Mutational analysis of a minibinder designed against a DUF6881 domain-containing protein

The target was a DUF6881 domain-containing protein from Paenibacillaceae.

Target sequence: MRYIAVEWLWYRFPDRYEINDSLPVKIYSEINELGEEIRKIEFFLNGKVGFASSEISYCEVEQTETELSDQVIPELDVIDESGGTTDFVIGITKEYFEQIWQVIVDTIKK

Starting binder sequence: QSAQDIFAANLLRRMMLRNWKIARKKGKTKVSLEDAEKKMSELLKKLLKKGGTQEIMVDLLKEFDDYLANN

Predicted starting complex, target first:
């Protein structure tokens, strides 16, 4: 299992791209040994969230859906070791992903 | 081709597809899935030539959104 966090900073370029509340700004993924995404969490600029697994999916943004990737997610060799050669993808722990997942799922159950 | 560029291309593809689905649901585009995929493939090739920075990604996403709006 691999766990990654994506910080997609499209909103920092408002003169290039207009604010779009249907796009996530952070994406957290659980990825198996075959490169398949098996859980996903999306955070949106306005504080809304979405999540997906094989069993459940939900997105607070009405016009879009949070869906598991239909593509194999490539392994990112040691981007963290190079001191952040990309500014949008990092490795995270299983424990960190699980904590976020539990908070989001618990929030929706309320 | 670097892992960063491949990852950026996959991310851009997912976002273009999300925007196409939303535009279809809102009746804001007549672009078919086949034509959307053809345009996405064109733009992804541009990304791989220019490099997978977030600035280039947002420029190409804008180009795709304009394509949807004009068709």
């Amino acid at each position: 299992m691999r766990y990654i966090a994506v910080e997609w900073l499209w909103y920092r370029f408002p003169d290039r791209y207009e604010i779009n509340d249907s796009l996530p700004v952070k994406i957290y993924s659980e990825i198996n040994e075959l490169g398949e995404e098996i859980r996903k969490i999306e955070f949106f600029l306005n504080g809304k969230v979405g999540f997906a697994s094989s069993e459940i999916s939900y997105c607070e943004v009405e016009q879009t859906e949070t869906e598991l990737s239909d593509q194999v997610i490539p392994e990112l060799d040691v981007i963290d070791e190079s001191g952040g050669t990309t500014d949008f993808v990092i490795g995270i722990t299983k424990e960190y992903f699980e904590q976020i997942w539990q908070v989001i799922v618990d929030t929706i159950k309320k | 081709q670097s892992a960063q560029d491949i990852f950026a291309a996959n991310l851009l593809r997912r976002m273009m597809l999300r925007n196409w689905k939303i535009a279809r649901k809102k009746g804001k585009t007549k672009v078919s899935l086949e034509d959307a995929e053809k345009k996405m493939s064109e733009l992804l090739k541009k990304l791989l030539k220019k490099g997978g920075t977030q600035e280039i990604m947002v420029d190409l996403l804008k180009e795709f959104d304009d394509y949807l709006a004009n068709n």

All structures, and all gains, losses and neutral effects described here, were estimated by computation and not measured.

The mutation Gln4→Tyr, in helix 1 of the starting binder, was disfavored by the calculation. Glutamine had only grazed target Thr85, Thr86 and Phe88, whereas tyrosine lay against target Trp8, Thr85 and Val89. The binder shifted, and its Phe7 lost contact with target Phe88 and Val89, suggesting that the new ring was accommodated at the expense of existing hydrophobic contacts.

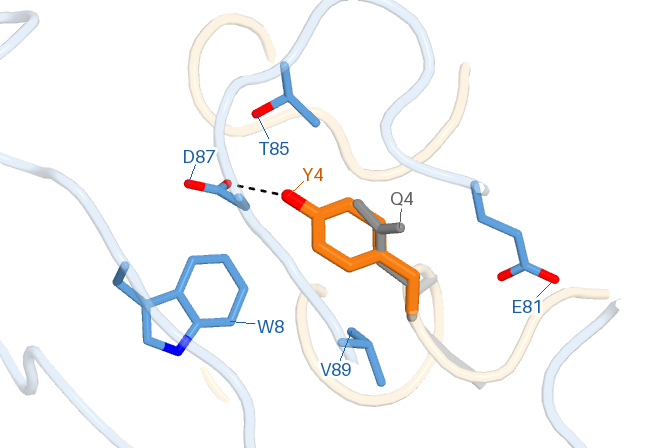
Gln4→Tyr near target Trp8, Thr85 and Val89, with the old binder superposed on the new pose (old side chain gray, new side chain orange, target residues blue). In every panel, a dashed line is a polar contact in that particular model; only those that persist from model to model count as bonds in the text.

Combining Gln4→Tyr with Ile22→Thr gave a variant far inferior by the score to the parent (the best design so far, here still the starting sequence). Tyrosine now touched target Ser82 and hydrogen-bonded to target Asp87. Further along helix 1, Ile22 had rested on target Gln63 and Thr64, but threonine kept no stable contact. Since the drop exceeded that for Gln4→Tyr alone, the smaller, more polar residue probably added to the cost.

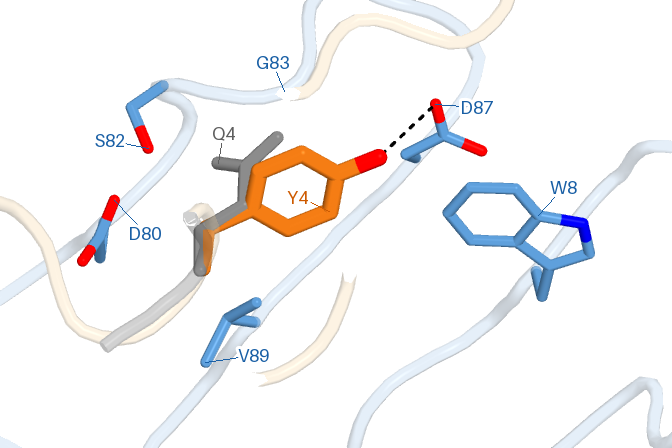
Gln4→Tyr near target Ser82 and Asp87, with the parent superposed on the new pose.

The variant carrying Ala8→Glu and Leu61→Arg was strongly disfavored. In the parent, Ala8 in helix 1 had brushed target Phe88, and Leu61 in helix 3 had lain against target Trp8 and Tyr17. The variant could not be placed reliably on the target. Both mutations put a charge where a nonpolar side chain had faced aromatic residues, and either could have been responsible.

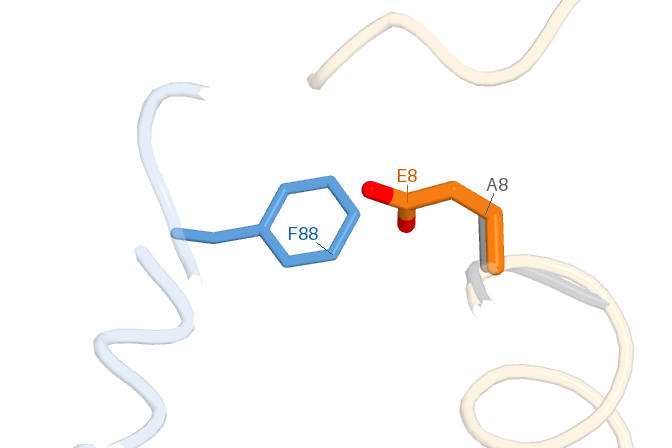
Ala8→Glu beside target Phe88, with the variant superposed on the parent's pose.

Arg18→Tyr together with Ile22→Ser, both in helix 1, was inferior by the score. Arginine had formed a salt bridge with target Glu42 and a hydrogen bond to target Thr64. The variant docked differently, with tyrosine against target Val103, Asp106 and Thr107 and hydrogen-bonded to the aspartate. Serine found no lasting replacement for the isoleucine's contacts. The original side chains had apparently helped to hold the helix at its site.

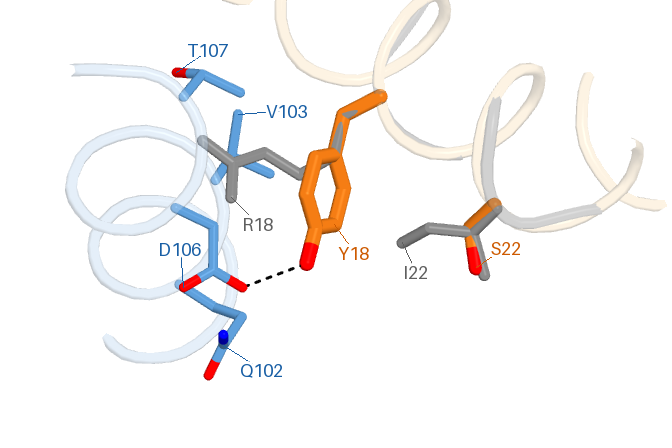
Arg18→Tyr and Ile22→Ser with target Val103, Asp106 and Thr107, the parent being superposed on the new pose.

The calculation strongly disfavored the helix 3 pair Glu55→Val and Asp59→Asn. Binder Glu55 had lain along target Phe13 and Arg16, and binder Asp59 had formed a salt bridge with that arginine. No dependable binding mode was obtained for the variant. Removing negative charge beside target Arg16 was a plausible cause, although the mutations were not tested separately.

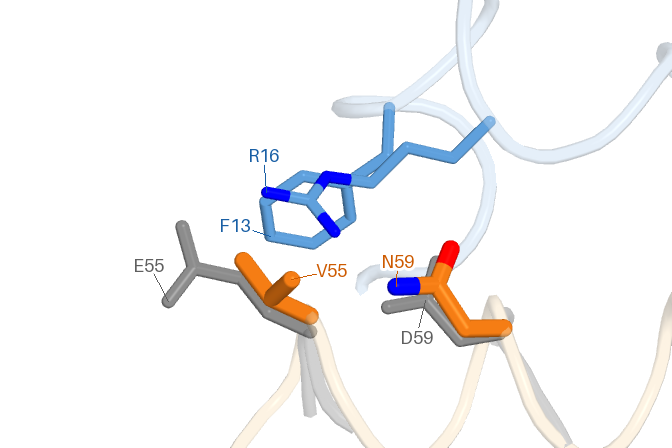
Glu55→Val and Asp59→Asn near target Phe13 and Arg16, with the variant superposed on the parent's pose.

The single mutation Arg18→Met was far inferior to the parent by the score. Methionine is long and flexible, but it lacks the charged, hydrogen-donating group through which arginine had engaged target Glu42 and Thr64. This change alone left the binder's placement uncertain, which pointed to Arg18 as a polar anchor.

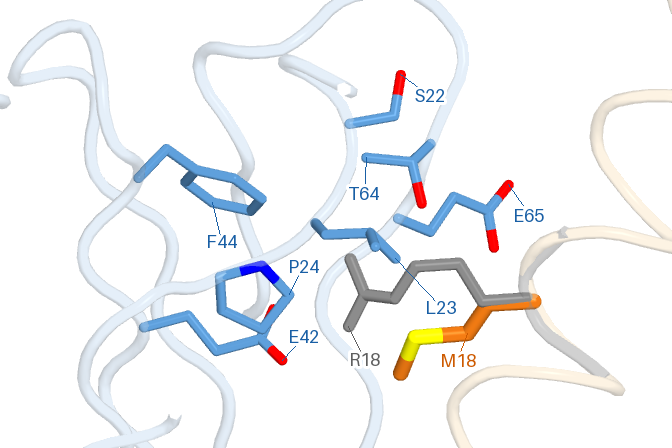
Arg18→Met near target Glu42, Thr64 and Glu65, with the variant superposed on the parent's pose.

The variant carrying Asn10→Trp and Lys25→Arg, both in helix 1, was favored by the calculation and became the parent. Both original residues had made only marginal contact. Tryptophan covered target Ile73 and Pro74, a nonpolar surface suited to its broad ring, while arginine formed a salt bridge with target Glu65 and a hydrogen bond to the backbone of target Gln63. Elsewhere, binder Gln4 gained hydrogen bonds to target Asp87, although binder Phe7 lost some hydrophobic contacts. Either mutation, or both, could have supplied the gain.

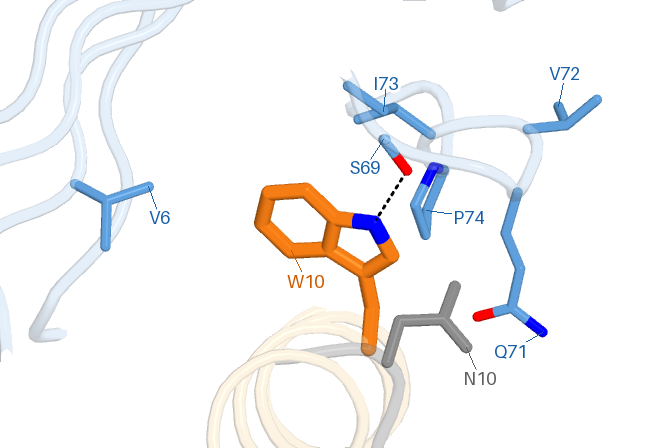
Asn10→Trp near target Gln71, Val72, Ile73 and Pro74.

Arg14→His with Ile22→Leu was about level with the new parent by the score and was not retained. In helix 1, Arg14 had sat close to the similarly charged target Lys40, and histidine hydrogen-bonded to that lysine instead. Leucine touched target Gln63 in place of Thr64. Binder Arg18, however, lost its hydrogen bonds to target Thr64 and the Glu65 backbone, so any relief of repulsion may have been offset.

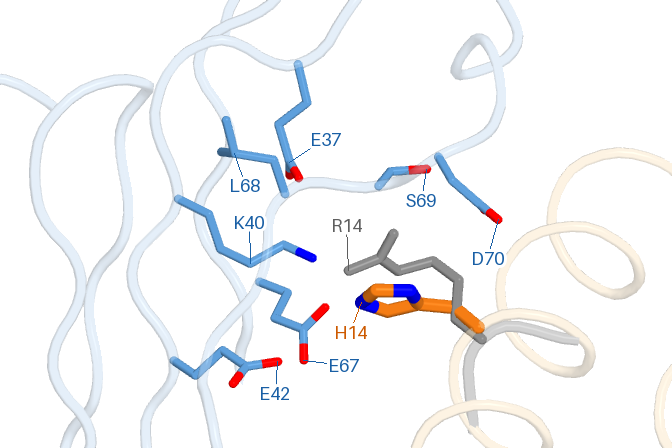
Arg14→His near target Lys40, Ser69 and Asp70.

In helix 3, Leu61→Gly and Lys62→Gln were jointly disfavored. Leucine had contacted target Trp8 and Tyr17, whereas glycine scarcely reached the tyrosine. Glutamine preserved the lysine's contact with target Tyr17 and added a hydrogen bond to the backbone of target Glu18. The glycine seemed the likelier liability, since it removed nonpolar surface and generally destabilizes helices, but its effect was not isolated.

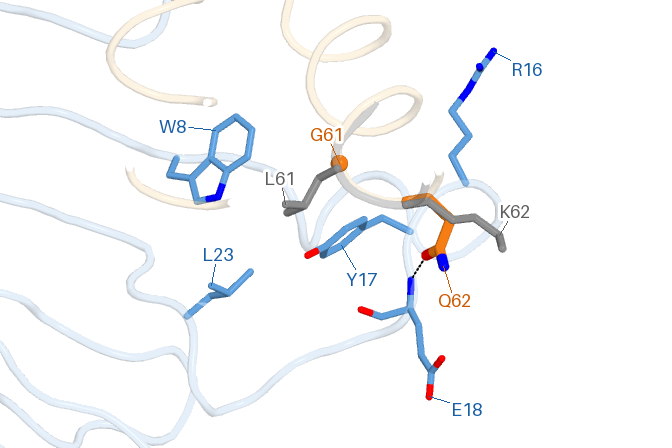
Leu61→Gly and Lys62→Gln near target Trp8, Tyr17 and Glu18.

Introducing Gln54→Phe and Val58→Tyr into helix 3 made the design far inferior by the score. Phenylalanine contacted target Leu9, Phe13 and Phe88 but could not reproduce the glutamine's hydrogen bond to the Leu9 backbone. Tyrosine kept the valine's contacts with target Trp10 and Phe13 and lost those with target Arg16 and Tyr17. Binder Gln4 and Ile6 also lost interactions, suggesting that the added bulk disturbed the seating of helix 1 as well.

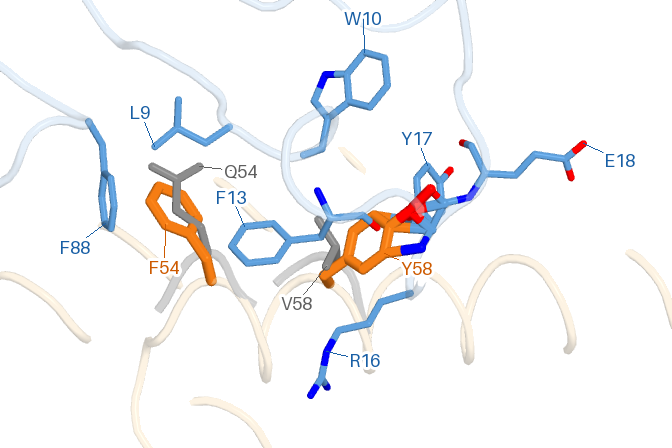
Gln54→Phe and Val58→Tyr near target Leu9, Trp10, Phe13 and Phe88.

Ile22→Val alone was essentially neutral in the calculation, and the parent was kept. Valine maintained the contact with target Thr64 and also reached target Gln63. A slightly smaller aliphatic residue thus appeared sufficient here, whereas threonine and serine had held no stable contact in earlier variants.

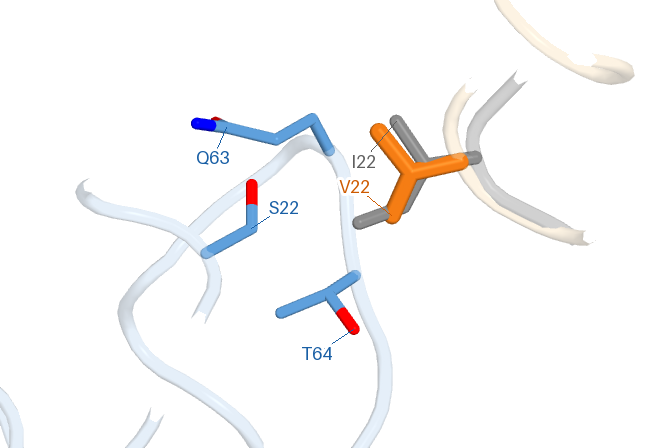
Ile22→Val near target Gln63 and Thr64.

Ile6→Glu, early in helix 1, was superior by the score and was carried forward. Glutamate lay against target Pro74, as isoleucine had. Elsewhere, binder Gln54 gained a hydrogen bond to the backbone of target Glu7 and binder Met57 reached target Phe88, while binder Gln4 lost its interactions with target Asp87 and Phe88. The local contacts did not explain the improvement.

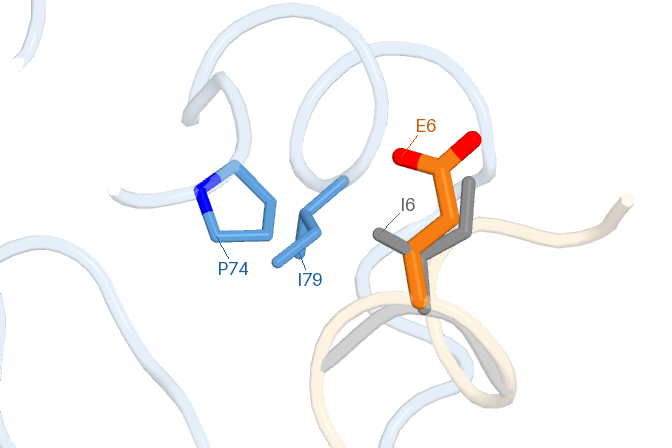
Ile6→Glu near target Pro74 and Ile79.

The adjacent helix 1 mutations Arg14→Glu and Met15→His were favored, and this variant became the parent. Reversing the charge at position 14 replaced a likely repulsion from target Lys40 with a salt bridge and added a hydrogen bond to target Ser69, although it placed the carboxylate near the acidic target Asp70. Histidine retained the methionine's contacts with target Trp8 and Pro24, reached target Leu23 and hydrogen-bonded to the tryptophan. Both changes appeared to improve polar complementarity, and their contributions could not be separated.

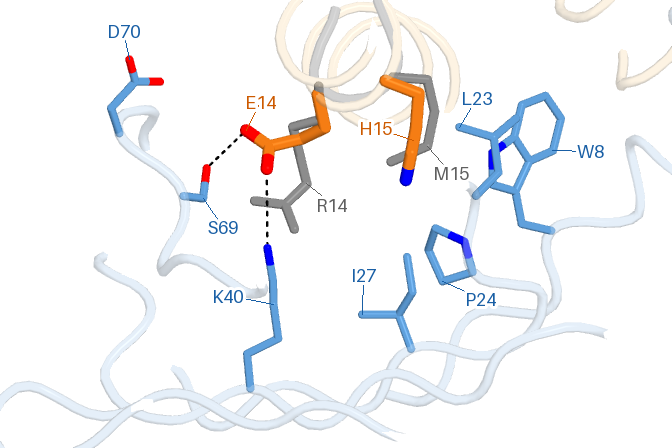
Arg14→Glu and Met15→His near target Trp8, Pro24, Lys40 and Ser69.

Against this parent, Gln4→Arg with Val58→Ile was inferior by the score. Glutamine had hydrogen-bonded to the backbone of target Thr86 and touched target Phe88. Arginine still bonded to the threonine, but no longer through its backbone, and it left the phenylalanine. Isoleucine kept the valine's partners and added target Tyr17, while nearby binder Gln54 lost contact with target Phe13. The wider reach at position 58 apparently did not make up for these losses.

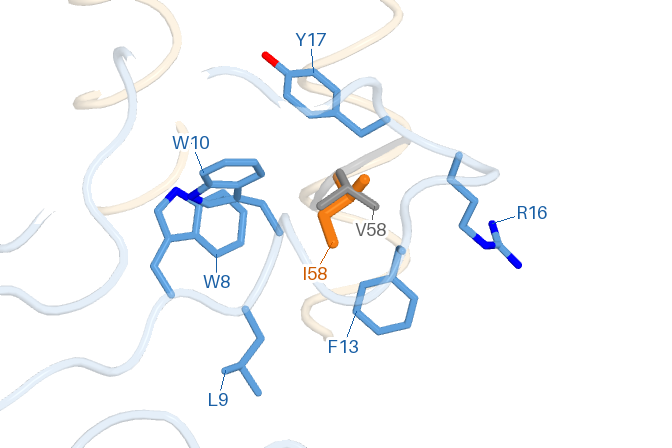
Val58→Ile among target Trp8, Trp10, Phe13, Arg16 and Tyr17.

The calculation disfavored Met57→Phe in helix 3. Both side chains rested on target Trp8, so the ring found no new partner. Although binder Val58 gained contact with target Tyr17, binder Gln4 and Phe7 lost target Phe88, and binder His15 lost target Pro24. The rigid ring may have fitted less easily than flexible methionine and displaced helix 1.

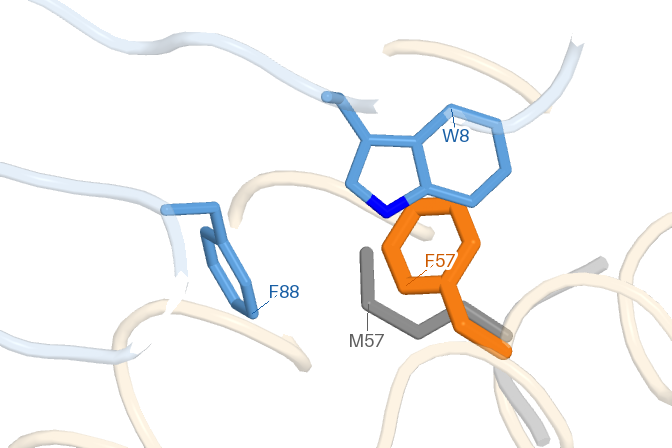
Met57→Phe near target Trp8 and Phe88.

The helix 1 variant with Leu11→Pro and His15→Ile was strongly disfavored. Leucine had spanned target Val6, Trp8 and Phe88, of which proline kept only Val6. Isoleucine stayed against target Leu23 and Pro24 but lost both the histidine's hydrogen bond to target Trp8 and its contact with that ring. Both positions therefore withdrew from the same tryptophan, and proline, which lacks a backbone amide hydrogen, probably also strained the helix.

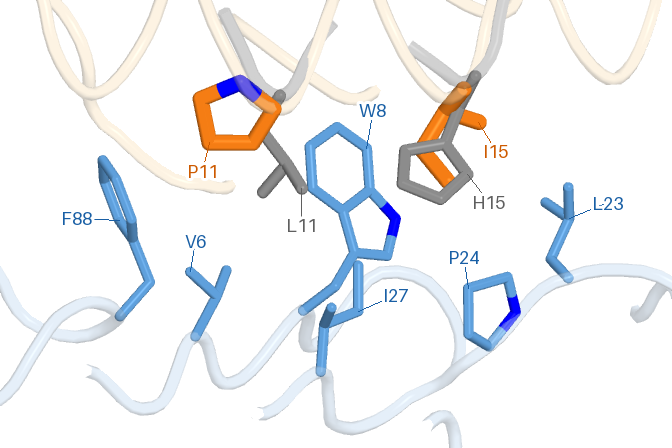
Leu11→Pro and His15→Ile near target Val6, Trp8, Leu23 and Pro24.

Arg13→Tyr in helix 1, combined with Gly52→Tyr in a binder loop, was inferior to the parent by the score. Tyrosine at position 13 hydrogen-bonded to target Asp70 and Gln71 but gave up the arginine's salt bridge with the aspartate. Tyrosine at position 52 settled against target Phe88, which glycine had hardly reached, while binder Gln4 lost contact with that ring. The cost may have come from the missing charge pair, from replacing a flexible loop glycine, or from both.

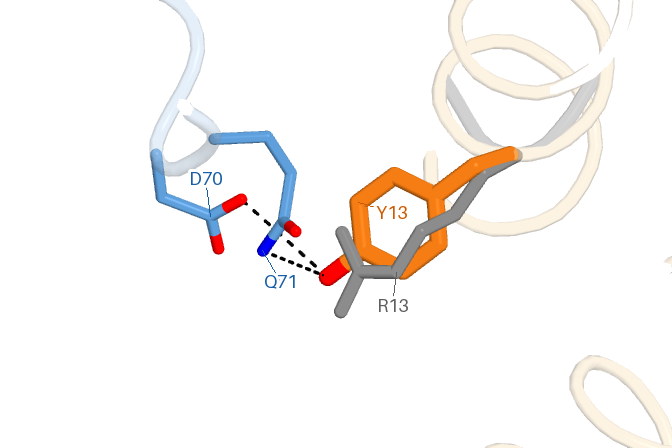
Arg13→Tyr near target Asp70 and Gln71.

The best design overall carried Ile6→Glu, Asn10→Trp, Arg14→Glu, Met15→His and Lys25→Arg. It was far superior to the starting binder by the score, and its interface was predicted with confidence.

Final binder sequence: QSAQDEFAAWLLREHMLRNWKIARRKGKTKVSLEDAEKKMSELLKKLLKKGGTQEIMVDLLKEFDDYLANN

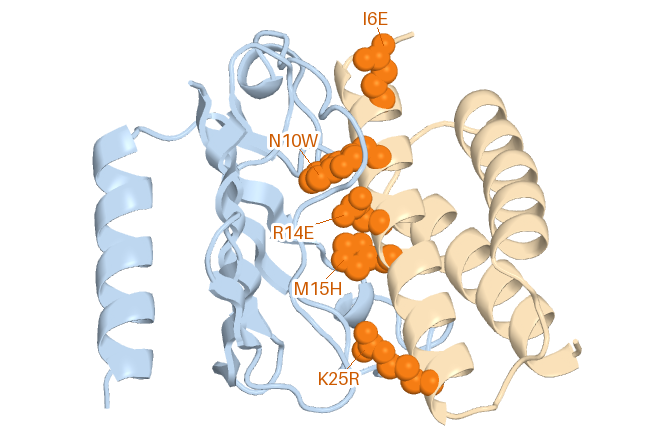
The final complex, with the target pale blue, the binder pale orange and the side chains that differ from the start shown as orange spheres.

Taken together, the predictions favored a binder whose helix 1 combined a hydrophobic face with matched charges. Binder Phe7, Ala8 and Leu11 covered the nonpolar surface around target Val6, Trp8 and Phe88, and a large aromatic residue at position 10 covered target Ile73 and Pro74. Histidine at position 15 offered target Trp8 both contact and a hydrogen bond. Binder Arg13, Glu14, Arg18, Lys21 and Arg25 paired with target Asp70, Lys40, Glu42, Glu67 and Glu65, respectively, with the most direct evidence supporting Arg18. Glutamate was preferred to isoleucine at position 6, and position 22 accepted isoleucine, valine and probably leucine.

On helix 3, the predictions favored keeping glutamine at position 54 to bond with the target backbone, and acidic residues at positions 55 and 59 beside target Arg16. They also favored the nonaromatic hydrophobic side chains of binder Met57, Val58 and Leu61 against the patch formed by target Trp8, Trp10, Phe13 and Tyr17. Single mutations argued against tyrosine at position 4, phenylalanine at position 57 and loss of the charge at position 18. Paired mutations, with less certainty about each member, argued against proline or glycine at helical contact positions, charges at positions 8 and 61, small polar residues at position 22, and aromatic rings at positions 13, 52, 54 and 58.